Side-chain swaps in a nanobody against a bacterial GIY-YIG domain protein

The site on this bacterial GIY-YIG domain-containing protein mixes leucines and aromatic rings with several arginines and a glutamate. A binder must cover nonpolar surface without stranding the charges beside it. Every structure and binding outcome here comes from prediction, not measurement.

Target: MCYVYVLQSEKDRGLYIGFTANLRRRLAEHQQGVSISTKSRRPWRLIYYEAYLEKLDAEGREKFLKSGAGRTFLKKQLRNHFELFPLTPRDLT

Starting nanobody: QVQLVESGGGLVQAEGSLRLSCLVSGDDFEGSDIGWYRQAPGKQREFVARIDFLGLLFYADSVRGRFTISKDNSKKTLYLQMGSLQPEDTAVYYCRLISGGDYWGQGTQVTVSS

In silico complex, binder last:
């Protein structure tokens, strides 16, 4: 299984989108500050993920979610969540 | 509808231990995101520990190795086992549940004397 996942920072309300073969280990790494790119924005909250049997399908989905169209998809799909926990302006594209 | 009631706070000497409990009433305990935050006098509320909806445990750096978060789904109760307590751990401790909303308890005072 390969996973594409979306985190929202409690510190700045912004998103992080990632890909992993081991979701539980990767989430623990983000929360423990092992990843330099996410350390300063802790704590993180997992808000969305997808699982794929094929790695290439997960990689393609990660690329899509990081695009403008993918961000529009996330805003629509998770609109009830974002009413409670609004996005930052830089994630409103 | 969702209510959170903390208990187990009190006065304890440095290096002592306390166990906090948070009883959740309502339908949303299992599979929810639940945790502990604290607020010391004159400071902003800060994250302490959390169990996410996948069951993963997360700790703030300042408490890692000293505090243990756990829950009992059948009793709808969240716990925080606090060990090696220091005066800097003095705060009001709050239970927080995120499930269909963002819910907070009233808090329980923990005071660590030197």
């Amino acid at each position: 299984m390969c996973y594409v996942y979306v985190l929202q920072s409690e510190k700045d309300r912004g998103l992080y989108i990632g890909f992993t073969a081991n979701l539980r280990r990767r989430l623990a790494e983000h929360q423990q500050g092992v990843s330099i790119s996410t350390k300063s924005r802790r704590p993180w909250r997992l808000i969305y993920y997808e699982a794929y049997l094929e790695k290439l399908d997960a990689e393609g989905r990660e690329k899509f979610l990081k695009s403008g169209a993918g961000r529009t998809f996330l805003k629509k799909q998770l609109r009830n969540h974002f009413e409670l926990f609004p996005l930052t302006p830089r994630d409103l594209t | 509808q969702v209510q959170l009631v903390e208990s187990g706070g009190g006065l304890v000497q440095a290096e002592g231990s306390l166990r906090l409990s948070c009883l959740v009433s309502g339908d949303d305990f299992e599979g929810s995101d639940i945790g502990w935050y604290r607020q010391a006098p004159g400071k902003q509320r800060e994250f302490v520990a959390r169990i996410d909806f996948l069951g993963l445990l997360f700790y703030a750096d300042s408490v890692r190795g000293r505090f243990t978060i756990s829950k009992d789904n059948s009793k709808k109760t969240l716990y925080l086992q606090m060990g090696s307590l220091q005066p800097e751990d003095t705060a009001v401790y709050y239970c927080r549940l995120i499930s269909g909303g963002d819910y907070w308890g009233q808090g329980t005072q923990v005071t660590v004397s030197s």

Residues are numbered sequentially along each chain, not by an antibody scheme. All swaps are in the nanobody, and each variant is compared with the parent sequence, the best design up to that point.

(1) L54E, G100P and G101D alter CDR2 and CDR3. The backbone of Leu54 hydrogen-bonds to target Arg24, Gly100 has no stable contact, and Gly101 grazes target Leu84. Predicted affinity decreases sharply, and no reliable complex emerges. A carboxylate may be costly near target Leu23 and Leu46, although replacing the glycines could also distort CDR3.

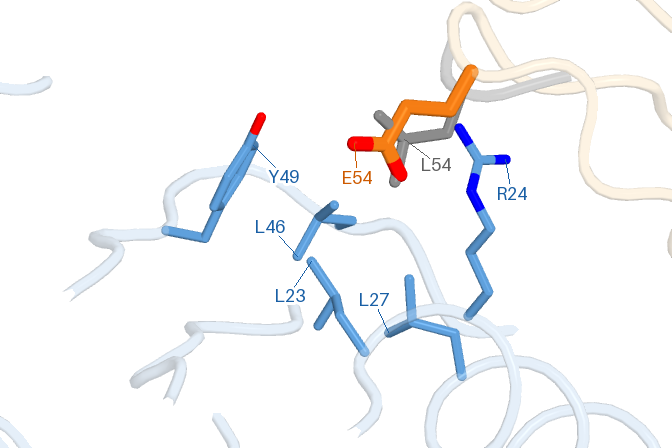
L54E overlaid on the parent's pose near target Leu23, Arg24 and Leu46, with the old side chain gray, the new one orange and target residues blue. Each close-up shows one of several predicted models, with close polar atoms joined by dashes; only those that persist from model to model count as bonds in the text.

(2) I98Y and D102L replace CDR3 residues that both lie against target Phe85, with Ile98 also meeting target Arg45. The pair is predicted to be strongly deleterious. Tyr98 gains target His81 and Leu84 but leaves Arg45, while Leu102 keeps Phe85. Binder Arg96 loses its salt bridge to target Glu10, suggesting that the added bulk shifts the loop.

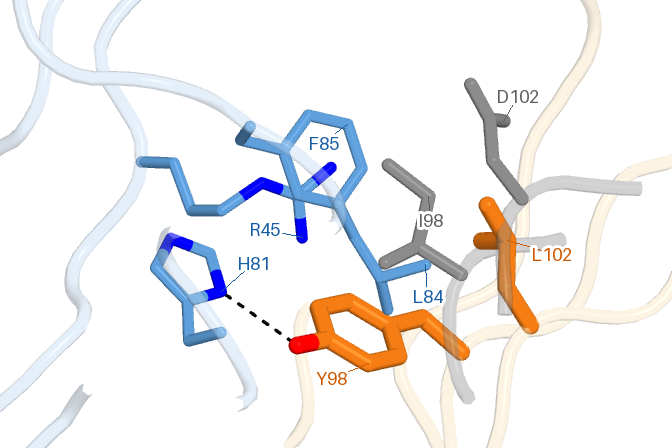
I98Y and D102L with target Arg45, His81, Leu84 and Phe85.

(3) L54R, F58V and G100S change the leucine bonded to target Arg24, a CDR2 ring resting on target Leu27 and Gln31, and a noncontacting glycine. The result is a large predicted loss, with no dependable pose. Arg54 might repel Arg24, and valine may be too short at 58.

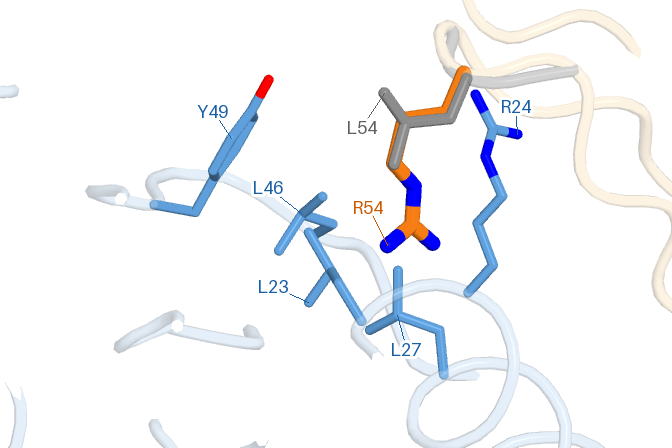
L54R on the parent's pose, near target Leu23, Arg24 and Leu46.

(4) F58L, I98V and G101N act on the binder's contacts with target Leu27 and Gln31, Arg45 and Phe85, and, marginally, Leu84, respectively. The combination is predicted to be neutral and is not adopted. Leu58 retains only Gln31 and binder Leu56 loses target Arg24, while Val98 and Asn101 preserve their contacts. The lost packing appears dispensable.

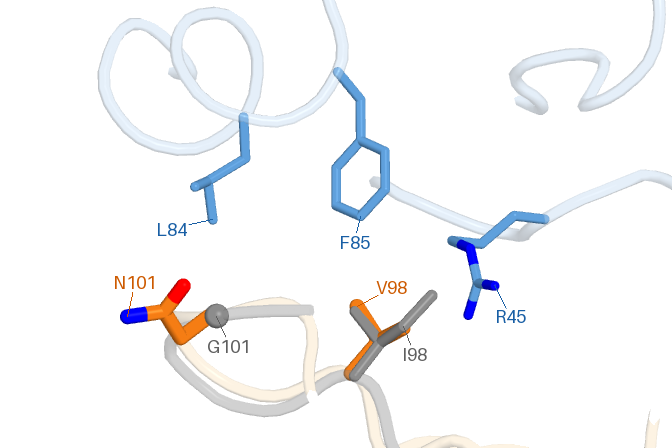
I98V and G101N with target Arg45, Leu84 and Phe85.

(5) F53I, I98V and S99R come next. In CDR2, Phe53 covers target Leu46 and Tyr49; Ile98 meets target Arg45 and Phe85, and Ser99 has no stable partner. Predicted affinity increases, and this becomes the parent sequence. Ile53 only skims Leu46, Val98 keeps both partners and Arg99 finds none, but binder Leu54 now reaches target Leu23. Removing the ring may let CDR2 settle, though no swap is isolated.

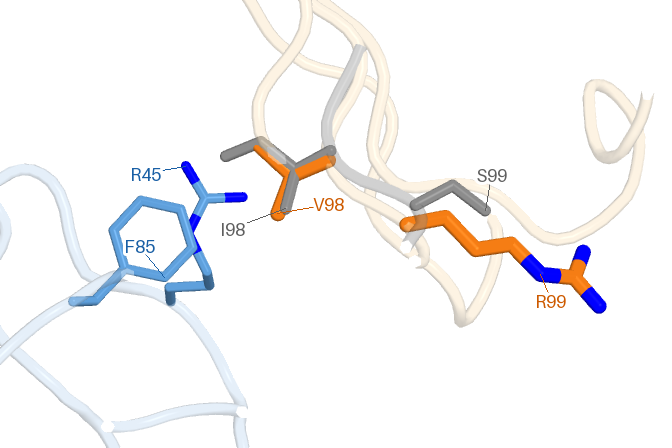
I98V and S99R with target Arg45 and Phe85.

(6) D33N, I53S and L54D alter a CDR1 salt bridge to target Arg45, a slight contact with target Leu46, and the leucine now against target Leu23 and Leu46. The predicted effect is strongly negative, leaving no credible pose. Losing an ion pair and making the CDR2 tip polar could each contribute.

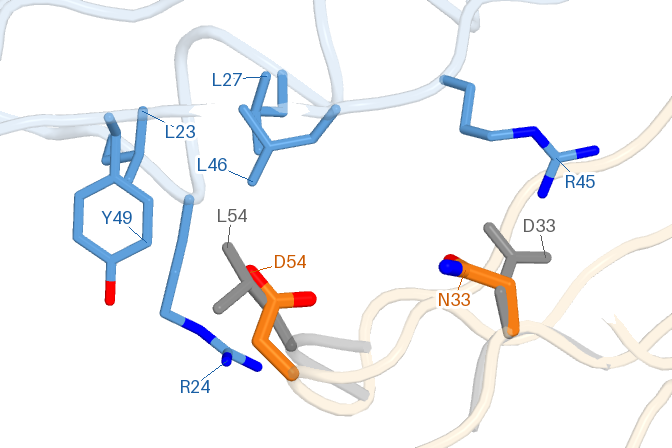
L54D and D33N on the parent's pose, near target Leu23, Arg45 and Leu46.

(7) R50D accompanies F58L. In CDR2, Arg50 pairs with target Glu10 and hydrogen-bonds to the backbone of target Trp44, despite lying near target Arg45; Phe58 rests on target Leu27 and Gln31. This variant is predicted to be severely damaging, and its placement is uncertain. Because F58L was tolerated in variant 4, the likelier cause is Asp50, which would face Glu10 with a like charge.

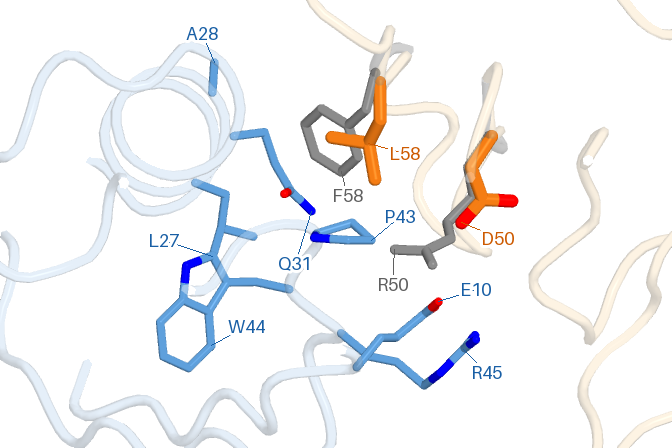
R50D and F58L on the parent's pose, near target Glu10, Gln31 and Trp44.

(8) D52N and F58L change a CDR2 aspartate that grazes target Leu27 and the ring on target Leu27 and Gln31. They are predicted to be beneficial, and both enter the parent sequence. Asn52 remains marginal and Leu58 keeps only Gln31, but binder Ile53 now packs against target Leu46 and Leu54 against target Tyr49. Removing a charge beside nonpolar surface may help the loop seat, though the credit cannot be divided.

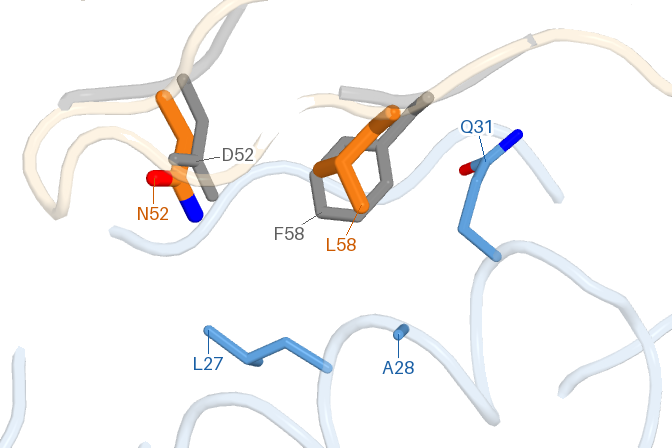
F58L and D52N with target Leu27, Ala28 and Gln31.

(9) G55A, Y59I and D102P involve a glycine skimming target Arg24, a tyrosine whose backbone bonds to target Gln31, and the aspartate against target Phe85. Predicted affinity decreases greatly. Ala55 and Pro102 keep their contacts, but Ile59 loses the hydrogen bond and binder Leu56 leaves Arg24. A changed CDR2 backbone is one possible cause.

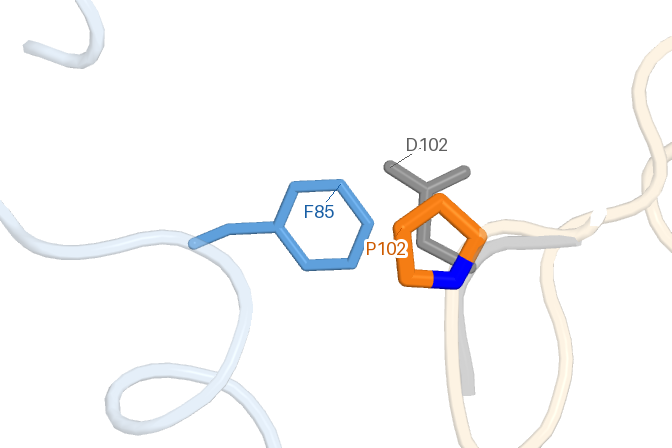
D102P beside target Phe85.

(10) D33Q, L58V and G101P replace the partners of target Arg45, Gln31 and, loosely, Leu84. A large predicted loss follows, without a trustworthy complex. Glutamine cannot form the salt bridge, valine shortens the reach to Gln31, and proline restricts CDR3; any of these may matter.

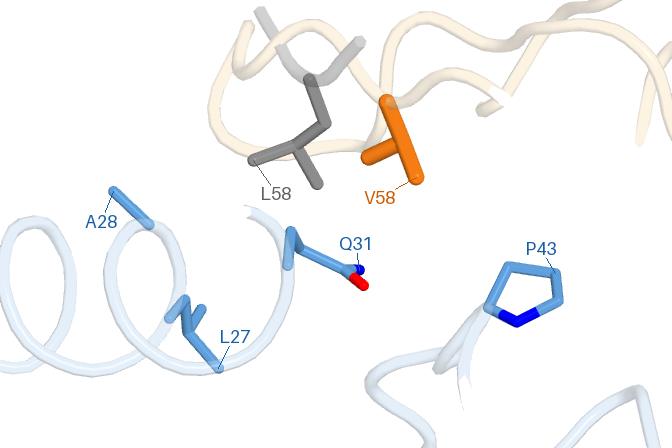
L58V with target Leu27, Ala28, Gln31 and Pro43.

(11) Y59W and D102M revisit the backbone bond to target Gln31 and the contact with target Phe85. Together they are predicted to be highly deleterious, and no pose is well supported. The parent's contacts do not explain this, since both new side chains could in principle preserve them.

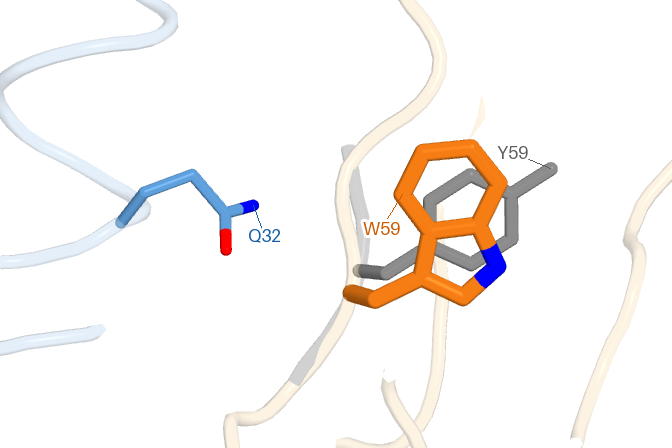
Y59W near target Gln32.

(12) L54I is paired with G100N. Leu54 lies against target Leu23, Leu46 and Tyr49, its backbone bonded to target Arg24, while Gly100 grazes target Leu84. The pair is predicted to be advantageous and is carried into the parent sequence. Ile54 keeps every contact, Asn100 has no stable partner, and binder Asp33 adds packing against target Arg45. Isoleucine may fit the patch better, but Asn100 could be acting indirectly.

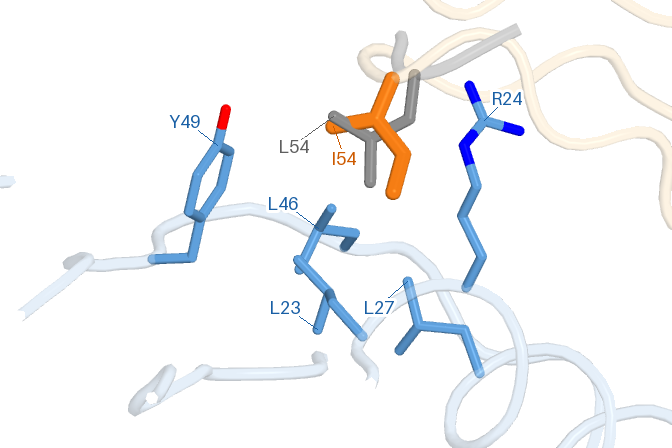
L54I with target Leu23, Arg24, Leu46 and Tyr49.

(13) D28T changes a CDR1 residue with no stable contact, and V98I restores the original side chain against target Arg45 and Phe85. Predicted affinity is essentially unchanged, so the parent sequence stays. Thr28 finds no partner and Ile98 keeps both, suggesting that either branched residue suits position 98.

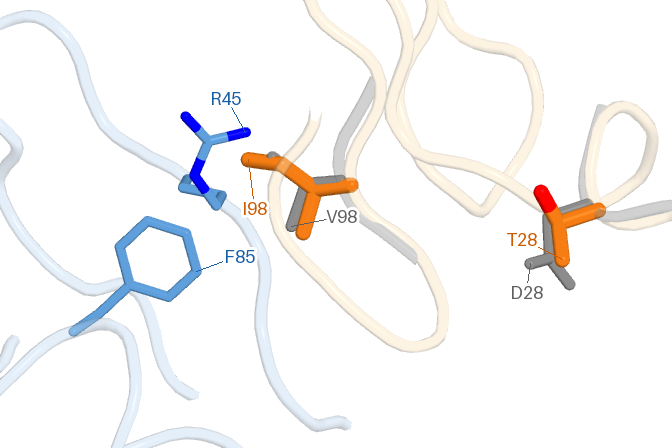
V98I and D28T, with target Arg45 and Phe85.

(14) I53K, I54Y and G101M replace the isoleucine on target Leu46, its neighbor on target Leu23, Leu46 and Tyr49, and the glycine near target Leu84. The predicted effect is markedly negative, with no reliable pose. Lysine would bring charge to a nonpolar patch, and tyrosine may overfill it.

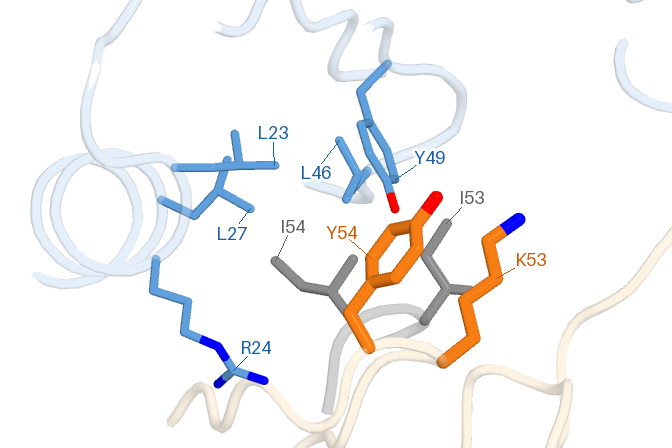
I54Y and I53K on the parent's pose, near target Leu23, Leu46 and Tyr49.

(15) D28T and E30V remove two noncontacting CDR1 acids, while V98I again enlarges the residue on target Arg45 and Phe85. The set is predicted to be tolerated, without a gain, and is not kept. Contacts at these positions are unchanged. Binder Arg50 loses its hydrogen bond to target Trp44, which may therefore matter less than its salt bridge.

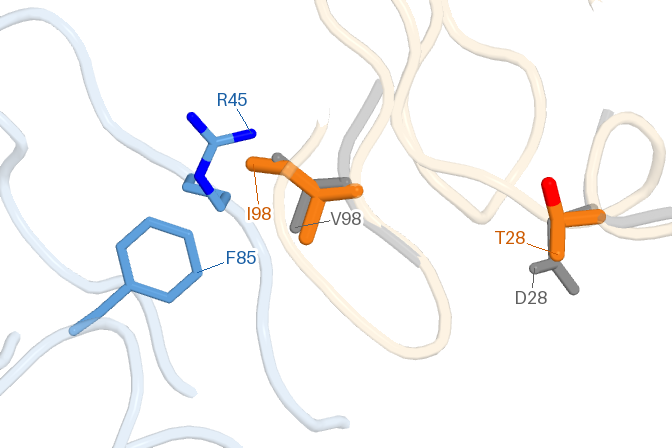
V98I and D28T, with target Arg45 and Phe85.

(16) D33W, G55Y and D102Y put aromatic rings at the positions meeting target Arg45, Arg24 (slightly) and Phe85. Predicted affinity decreases steeply, and no convincing complex forms in the model. Trp33 forfeits the salt bridge, and the rings may crowd the interface.

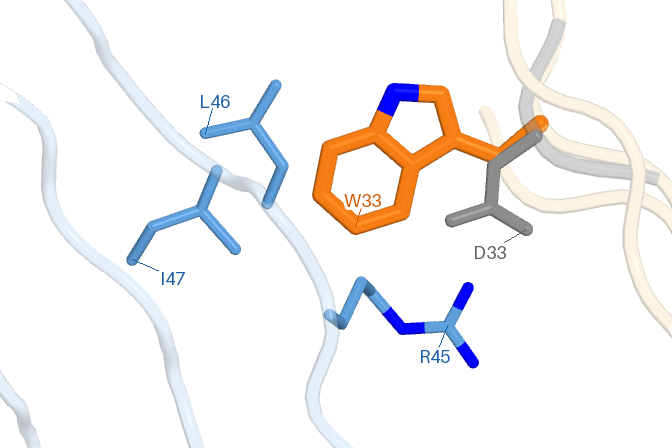
D33W on the parent's pose, near target Arg45, Leu46 and Ile47.

(17) R50P and L56Q replace the arginine bonded to target Glu10 and Trp44 and the CDR2 leucine spanning target Arg24, Leu27 and Ala28. The predicted loss is large. Pro50 merely brushes target Gln31, and Gln56 keeps only Arg24, adding a bond to its backbone. Binder Leu58 gains Ala28, but Asp33 loses packing on target Arg45, and framework Tyr37 loses its bond to Arg45 and its packing on Glu10. Removing Arg50 probably unsettles this polar network.

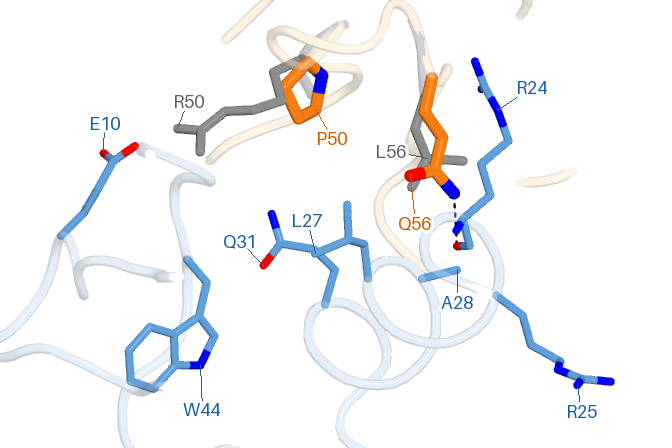
L56Q and R50P with target Glu10, Arg24, Leu27 and Trp44.

(18) L56V shortens the side chain on target Arg24, Leu27 and Ala28, and V98I lengthens the one on target Arg45 and Phe85. The predicted effect is neutral, and neither is retained. Ile98 keeps its partners and Val56 keeps only Arg24, but binder Ile54 picks up Leu27, perhaps compensating.

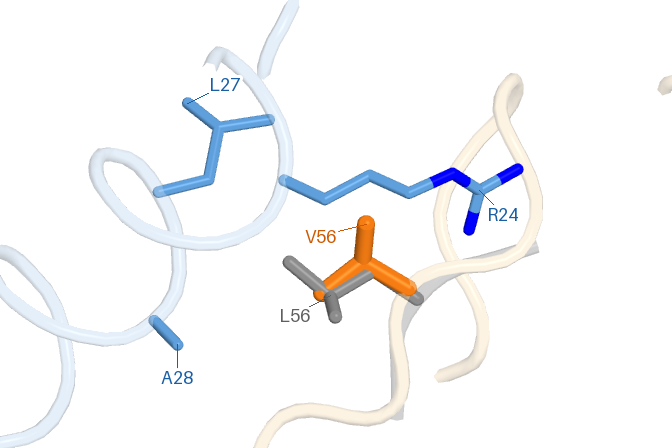
L56V with target Arg24, Leu27 and Ala28.

(19) I53F, I54Y and G101M change the two isoleucines on the target's Leu23, Leu46 and Tyr49 patch and the glycine grazing target Leu84. They are predicted to be very damaging, with no dependable pose. Phe53 was accommodated in the starting design, so the swaps shared with variant 14 are more suspect, especially the bulky Tyr54.

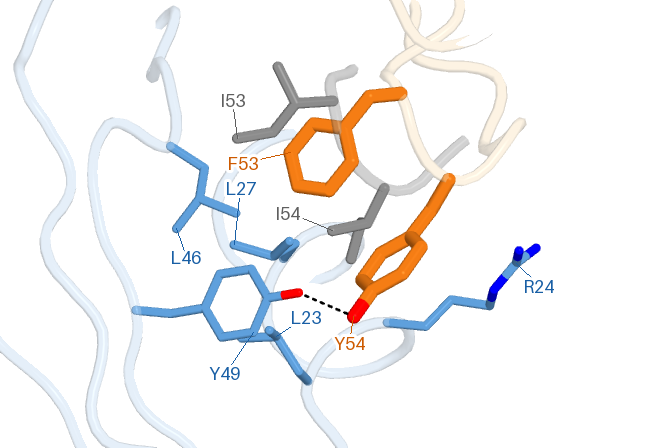
I54Y and I53F on the parent's pose, near target Leu23, Leu46 and Tyr49.

The best design is variant 12, which carries D52N, F53I, L54I, F58L, I98V, S99R and G100N. Its interface is modelled with confidence, and it shows a large predicted gain over the start.

Final nanobody: QVQLVESGGGLVQAEGSLRLSCLVSGDDFEGSDIGWYRQAPGKQREFVARINIIGLLLYADSVRGRFTISKDNSKKTLYLQMGSLQPEDTAVYYCRLVRNGDYWGQGTQVTVSS

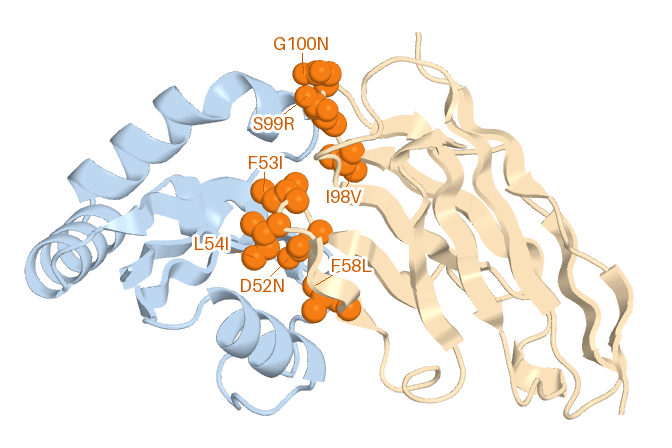
The whole final complex, with the target pale blue, the binder pale orange and side chains that differ from the start as orange spheres.

Against this target, the predictions favor aliphatic CDR2 side chains held beside a set of complementary charges. Binder Ile53 and Ile54 cover the target's Leu23, Leu46 and Tyr49 patch, leucine or valine at 56 meets target Arg24, and Leu58 rests on target Gln31. Valine or isoleucine at 98 suits target Arg45 and Phe85. The charges to keep are binder Asp33 opposite target Arg45, Arg50 and Arg96 opposite target Glu10, and Asp61 opposite target Arg42. Framework Tyr37 supports this network and Phe47 covers target Pro43, although positions 37, 47, 61 and 96 were never varied.

The predictions disfavor charge or tyrosine at binder position 54, valine at 58, tyrosine at 98, proline in CDR3, and replacement of Asp33, Arg50, Gly55, Tyr59 or Asp102. All of these were tested alongside other swaps, so the recurring patterns, particularly at 33, 50 and 54, deserve the most weight.